Mutating an antibody Fv against the RNA polymerase subunit Rpo5

The target was DNA-directed RNA polymerase subunit Rpo5 from a Candidatus Woesearchaeota archaeon.

Target sequence (residues unprefixed): MPKTIKIQDHILVPKHVLLTKEEAQALFSKYNITPSQMPMISAKDPAIKELNAEVGDVIKVLRNSQTEKDAVFFRIVKAD

Starting Fv (heavy chain H: and light chain L:, each numbered sequentially): VH: EVQLEQSGAELMKPGASVKISCKATGYSFKQYRVEWIKQRPGHSLEWIGEINPGTGTAYYNEKVKGKVTFTADASSNTAYMQLSSLTSEDSAVYYCARSRIIMQYWGQGTTLTVSS VL: DIELTQSPATLSVTPGDSVSLSCRASQSKVYGFHWYQQKSHESPRLLIKYGDLKHSGIPSRFSGSGSGTDFTLSINSVETEDFGVYFCQQTRTNSNTFGGGTKLDIK

A model of the two together, with the target as the first chain:
Amino acid sequence: MPKTIKIQDHILVPKHVLLTKEEAQALFSKYNITPSQMPMISAKDPAIKELNAEVGDVIKVLRNSQTEKDAVFFRIVKAD
Amino acid sequence: EVQLEQSGAELMKPGASVKISCKATGYSFKQYRVEWIKQRPGHSLEWIGEINPGTGTAYYNEKVKGKVTFTADASSNTAYMQLSSLTSEDSAVYYCARSRIIMQYWGQGTTLTVSS
Amino acid sequence: DIELTQSPATLSVTPGDSVSLSCRASQSKVYGFHWYQQKSHESPRLLIKYGDLKHSGIPSRFSGSGSGTDFTLSINSVETEDFGVYFCQQTRTNSNTFGGGTKLDIK
């Protein structure tokens, strides 16, 4: 059967993952930050569209590039 | 369209047990937790706990441990809360809510009256 | 557990007034902080996420602010449909607490 190619699997597009409640709370605790201090990403962004993300969800971005190994970034989903 | 439909009002006697249902439609049932919230008349909202229908794992507010049991039936997209050994303190409206991190969608509430 | 204290308990206003509702946490590390509106005989409705992030479909007259232990819900130019009870909520791992509520009444 042919497999659907997801935008997340392309080497030039960083992998985007929804955090669970526990993961998000651990993130906030570990770095002593509030969600209002985090960079945001639109709920309609193609990189997260298939995740069914809702405004207020936390996205983990995994950089999979030739120049940055194991880079991890976080974003809050916003309306727009 | 996300919807949580709860079972109807219950009138119970002290010492009995009751099971309240929360039927989910419009989303992938196993991908979100079901939260349970109690509200006594004239009081604030009180979190009872949650269940992850995908894993079956439940977490309970320490104050209700031993009083409440959560279950979920993925074949019917329905979550259940059972309350045991009912007392008048259990008289309240009980809500279910869907959450990933935040309780964005709520059921209509189920009124439980415990009366001798 | 973190306790949330809302003030005032009741706030009587005329439509068109601007109001602020206070919620104070007993501890400063409040990671998930949200505001809900509950009208008579209805389920709670999510208004504000994470202290200041407006939920989808919420009118622009609602805004949230605050950090640490002090959080505020502001309503600019109250409309008749805004009367009801407002609850704040904090969330942490296996911990959820709601404030006692502020009732917004017509004067």

All structures and effects on binding here were computed, not measured.

The first candidate changed R to Y at H:33, I to L at H:101, G to Y at L:32 and R to H at L:92. In silico, these mutations should raise affinity. The starting Fv had no reliable pose, but now H:Y33 in CDR-H1 lay against K21 and hydrogen-bonded to E22, while H:L101 in CDR-H3 met K21 and A24. In CDR-L1, L:Y32 hydrogen-bonded to Q25 and covered F28 and P35, as glycine could not. L:H92 made no lasting contact. All four were kept in the new reference.

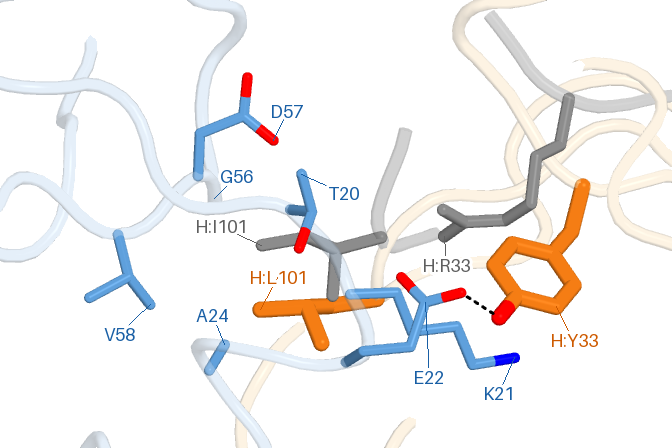
I to L at H:101 and R to Y at H:33 near K21, E22 and A24, with old side chains gray, new ones orange and target residues blue. Dashes in these pictures mark polar contacts in a single prediction; the text follows the consensus of the predictions, so the two can differ.

Changing Y to R at H:33, L to N at H:101 and Y to S at L:31 was likely a large setback. The tyrosines had rested on K21 and E22 and on F28 and S29, respectively, and the leucine on K21 and A24. No dependable pose remained, perhaps because so much nonpolar surface went at once.

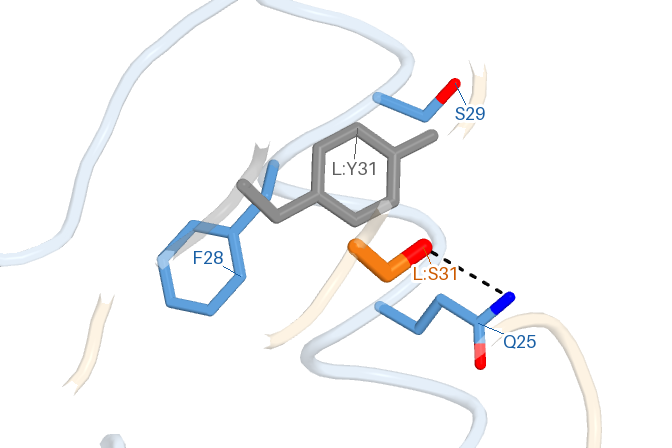
Y to S at L:31, beside Q25, F28 and S29.

With S to Q at H:99, R to K at H:100, L to K at H:101 and Y to V at L:31, the variant was predicted to perform far worse than the reference. H:S99 had only grazed K21, but H:R100 had formed a salt bridge with D57. The model could not place this Fv convincingly. Lysine lacks arginine's broad hydrogen-bonding group, and a new positive charge at H:101 may have sat badly beside K21.

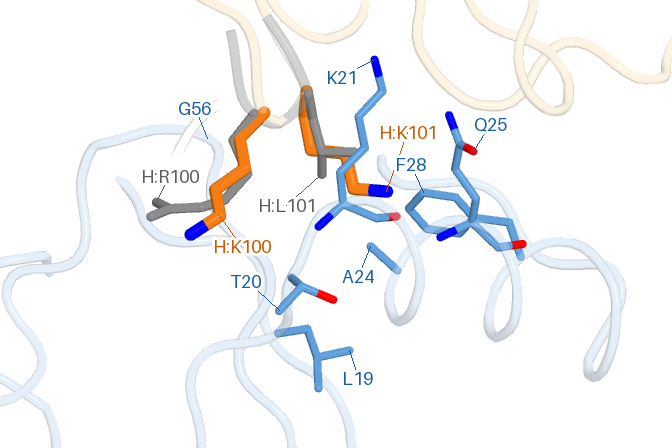
L to K at H:101 and R to K at H:100 near K21, A24 and G56, with the variant laid onto the earlier pose.

The form with Y to N at H:32, E to W at H:35 and V to T at L:30 scored far below the reference. H:Y32 had hydrogen-bonded to E54, H:E35 had paired with K21, and L:V30 had only brushed T34. The pose became uncertain, plausibly because a bulky, neutral indole displaced one of the lysine's countercharges.

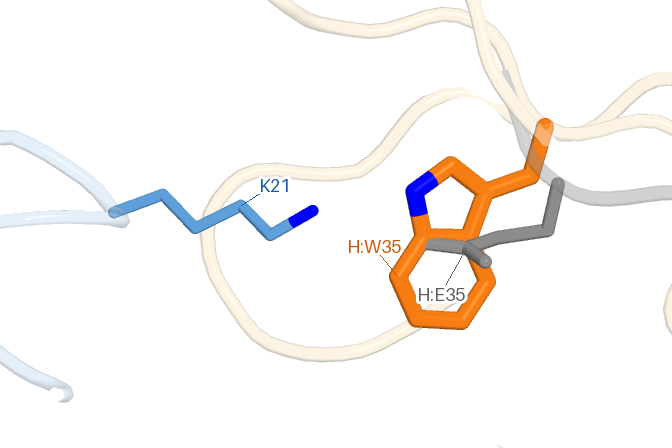
E to W at H:35, beside K21.

Next came Y to R at H:33 and L to N at H:101 again, with Y to F at L:32 and H to Q at L:55. In silico, these should lower affinity. Phenylalanine lacked the hydroxyl for bonding to Q25, while L:H55 had held no stable contact. No clear pose emerged even with L:Y31 intact, which cast suspicion on the repeated heavy-chain pair.

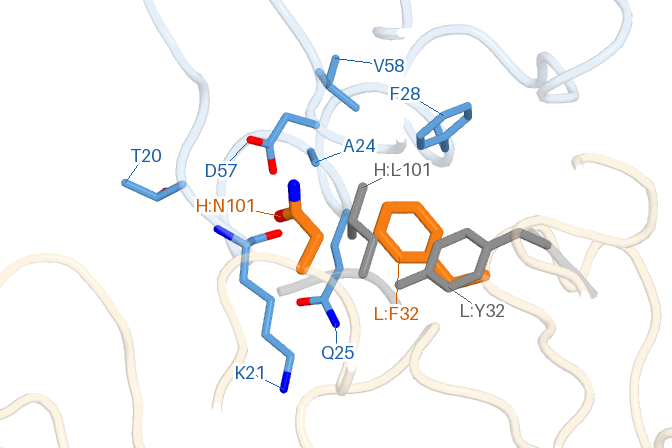
L to N at H:101 and Y to F at L:32, near K21, A24, Q25 and F28.

Changing N to S at H:52 and L to F at L:53 was likely a major step backward. H:N52 in CDR-H2 had hydrogen-bonded to E22, and L:L53 in CDR-L2 had leaned on M40. The variant found no settled pose. Serine may have been too short, or the ring too bulky.

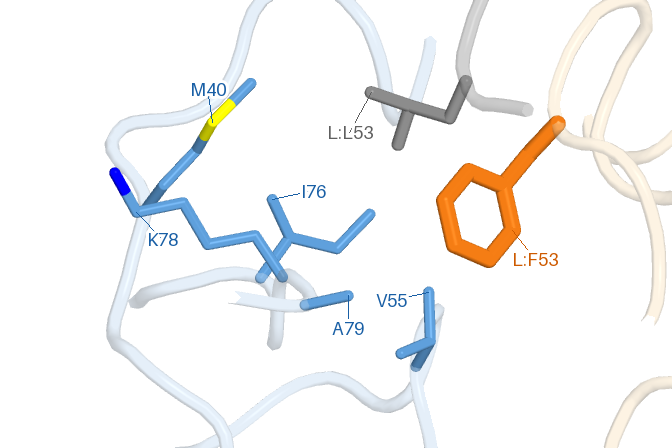
L to F at L:53, near M40, I76 and K78.

The variant with Y to D at L:31 and K to L at L:49 was predicted to perform far better than the reference. L:D31 gave up the tyrosine's contacts with F28 and S29 and only skimmed P35. At framework position L:49, leucine settled against V55, which lysine had scarcely reached. L:H55 also closed on V55 and H:Q104 hydrogen-bonded to its backbone, although H:Y32 lost its bond to E54. Matching a nonpolar side chain to that valine seemed the likelier explanation, and both mutations entered the reference.

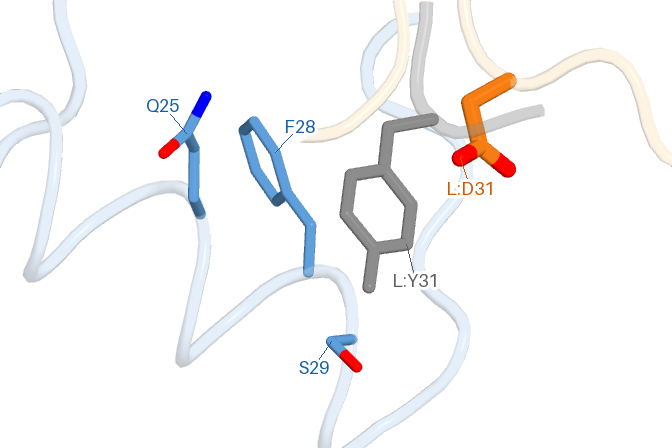
Y to D at L:31, beside Q25, F28 and S29.

The form carrying S to T at H:99, L to S at L:49, L to I at L:53 and K to R at L:54 fell short of the reference in the calculation. H:99 and L:54 remained marginal contacts, and L:I53 kept M40 while trading K78 for I76. The small, polar L:S49 let go of V55, the H:Q104 bond disappeared, and H:I102 left G56, suggesting that this loop had been loosened.

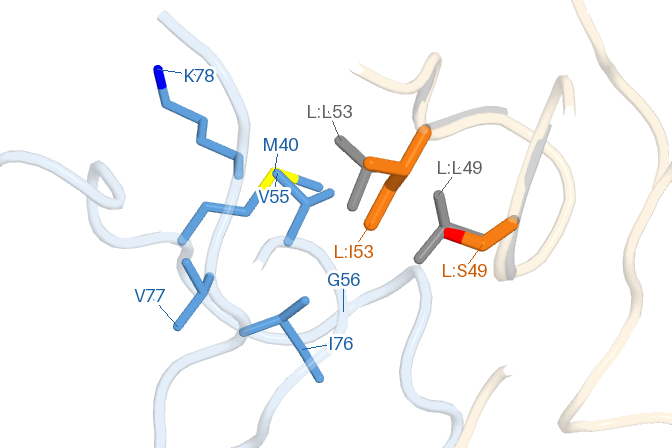
L to I at L:53 and L to S at L:49, near M40, V55, I76 and K78.

Another candidate rewrote CDR-H3 with R to Y at H:98, R to S at H:100, L to W at H:101 and Y to E at H:105. In silico, this should sharply lower affinity. The arginines had formed salt bridges with E54 and D57, respectively, and no trustworthy pose survived. Besides removing both bridges, the mutations put an acid where H:Y105 had grazed E54, and a large ring where leucine had fitted against K21, A24 and F28.

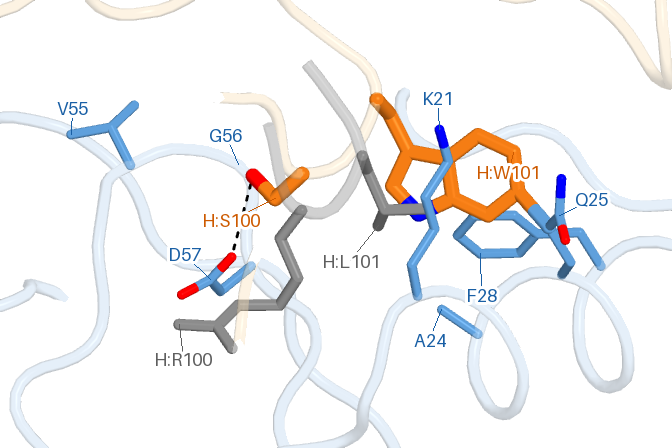
L to W at H:101 and R to S at H:100, near K21, A24, F28 and D57.

Combining E to Y at H:50, L to H at H:101, K to F at L:29 and L to I at L:53 was likely a setback. H:Y50 lost the glutamate's salt bridge with K21. H:H101 shifted to T20, D57 and V58 and hydrogen-bonded to the L19 backbone, while H:R100 stopped packing against K21 and D57. L:I53 lost K78, and L:29 stayed clear of the target. H:Y32 regained its bond to E54, evidently too little compensation.

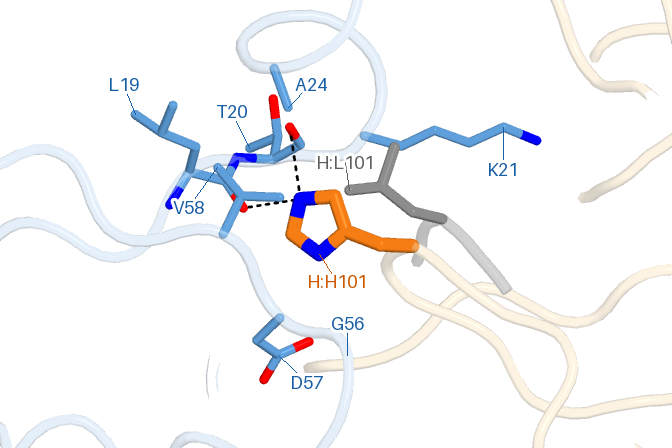
L to H at H:101, among L19, T20, K21, D57 and V58.

With E to I at H:50 and R to L at H:100, the variant was expected to perform far worse than the reference. The salt bridges to K21 and D57 both depended on these charges, and the model found no firm placement. Aliphatic side chains presumably could not satisfy such a charged patch.

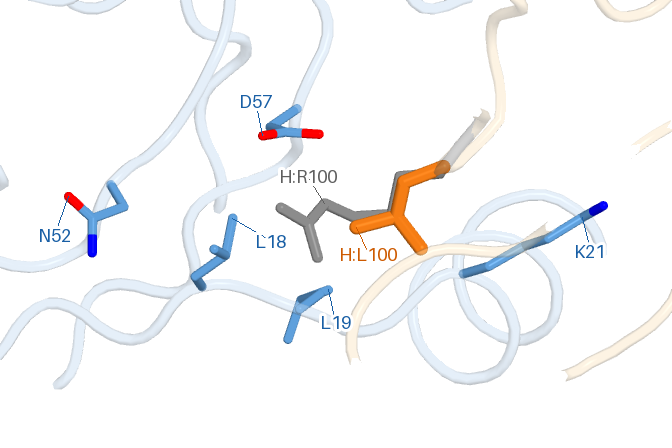
R to L at H:100 near L18, K21 and D57, with the variant laid onto the earlier pose.

The form with Q to N at H:31, V to L at L:30 and D to S at L:52 outperformed the reference in the prediction. H:31 stayed off the target, and L:52 still only brushed S36. The longer L:L30 reached N32 and I33, where valine had made no stable contact, and neighboring L:D31 now lay on T34 and hydrogen-bonded to S36. CDR-L1 seemed better seated, and all three mutations joined the reference.

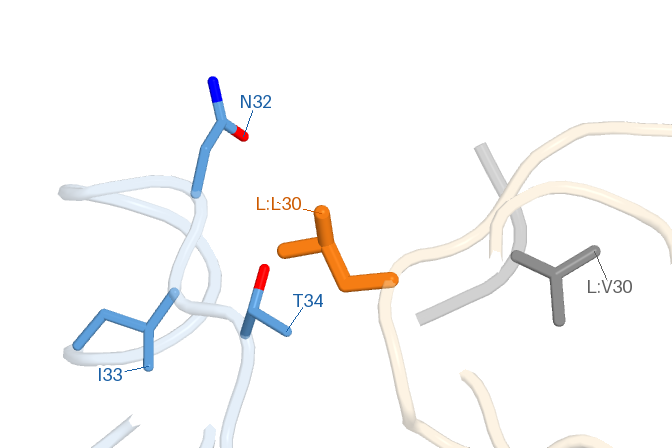
V to L at L:30 near N32, I33 and T34, with the old binder laid onto the new pose.

In silico, Y to L at H:33 with L to P at L:49 should greatly weaken binding. H:L33 kept K21 but lost E22, having no hydroxyl to offer it, and L:P49 lost V55. H:R100 also slipped off L18 and K21. New contacts from H:Y32 to E54 and H:L101 to V58 apparently did not make up the difference.

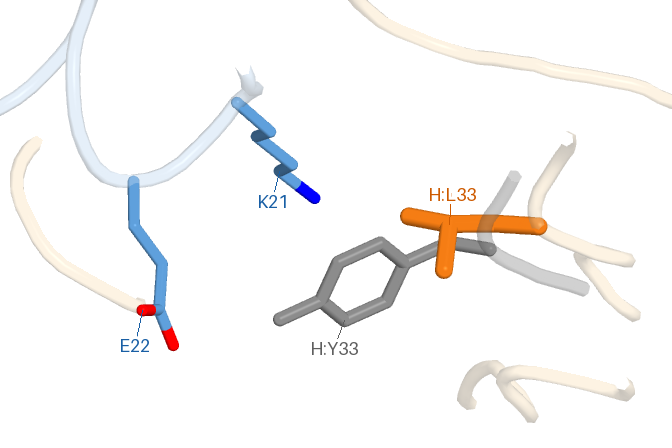
Y to L at H:33, beside K21 and E22.

Changing L to M at L:30, D to S at L:31, L to E at L:53 and H to M at L:92 was likely a wash. L:M30 kept N32 and exchanged I33 for F28, L:S31 lost the bond to S36, L:E53 retained only M40, and L:92 still just grazed Q25. The H:Q104 bond and some CDR-H3 packing went too, so the contacts did not readily explain the tie. The reference was kept.

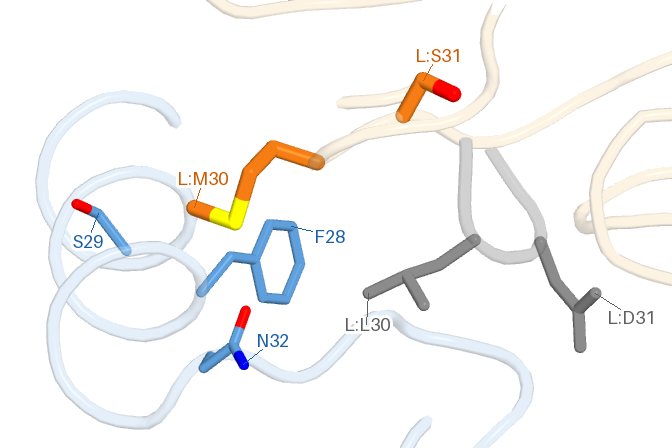
L to M at L:30 and D to S at L:31 near F28, S29 and N32, with the old binder laid onto the new pose.

The variant with Y to E at H:33, L to Q at H:101, D to S at L:31 and L to K at L:49 was predicted to fare far worse than the reference. H:E33 kept K21 but lost E22, possibly through repulsion. H:Q101 left K21 and A24 to bond with the T20 backbone, L:K49 scarcely reached V55, and L:S31 and L:L30 lost their hold on the N32 to S36 stretch. Since L:S31 had also appeared in the tie, the other mutations were the stronger suspects.

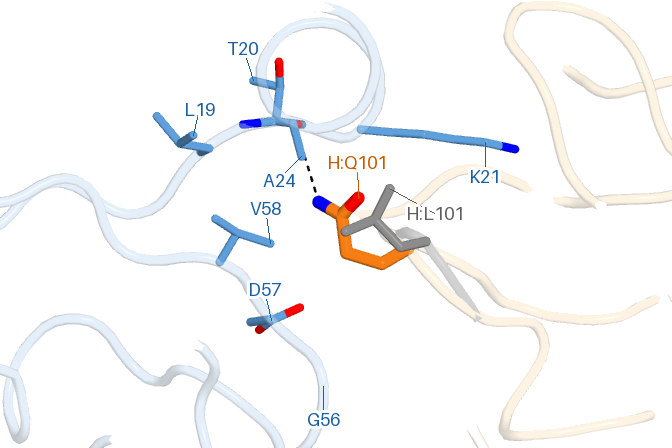
L to Q at H:101, near T20, K21 and A24.

The best design was the reference established by the mutations at H:31, L:30 and L:52. Its predicted binding was far better than the start's, with a moderately confident interface.

Final sequence: VH: EVQLEQSGAELMKPGASVKISCKATGYSFKNYYVEWIKQRPGHSLEWIGEINPGTGTAYYNEKVKGKVTFTADASSNTAYMQLSSLTSEDSAVYYCARSRLIMQYWGQGTTLTVSS VL: DIELTQSPATLSVTPGDSVSLSCRASQSKLDYFHWYQQKSHESPRLLILYGSLKHSGIPSRFSGSGSGTDFTLSINSVETEDFGVYFCQQTHTNSNTFGGGTKLDIK

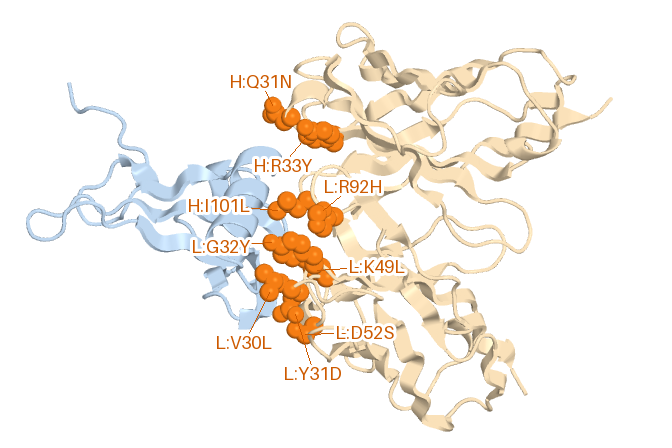
The final complex, with the target pale blue, the Fv pale orange and side chains differing from the start as orange spheres.

Mutations always came in groups, so preferences at single positions remained inferences. The predictions favored a charged heavy-chain core, with acids at H:35 and H:50 for K21, and arginines at H:98 and H:100 for E54 and D57. Beside these, they favored tyrosine at H:33 to cover K21 and bond to E22, and leucine at H:101 against K21 and A24.

On the light chain, they favored leucine at L:49 for V55 and tyrosine at L:32 for F28 and P35, with the unmutated L:Y50 spanning P35, G56 and I76. Leucines at L:30 and L:53 and aspartate at L:31 completed the interface, though these positions looked more forgiving. The changes to avoid, by the same predictions, were removing the salt bridges, replacing H:Y33, putting polar or bulky residues at H:101, and putting serine, proline or lysine at L:49.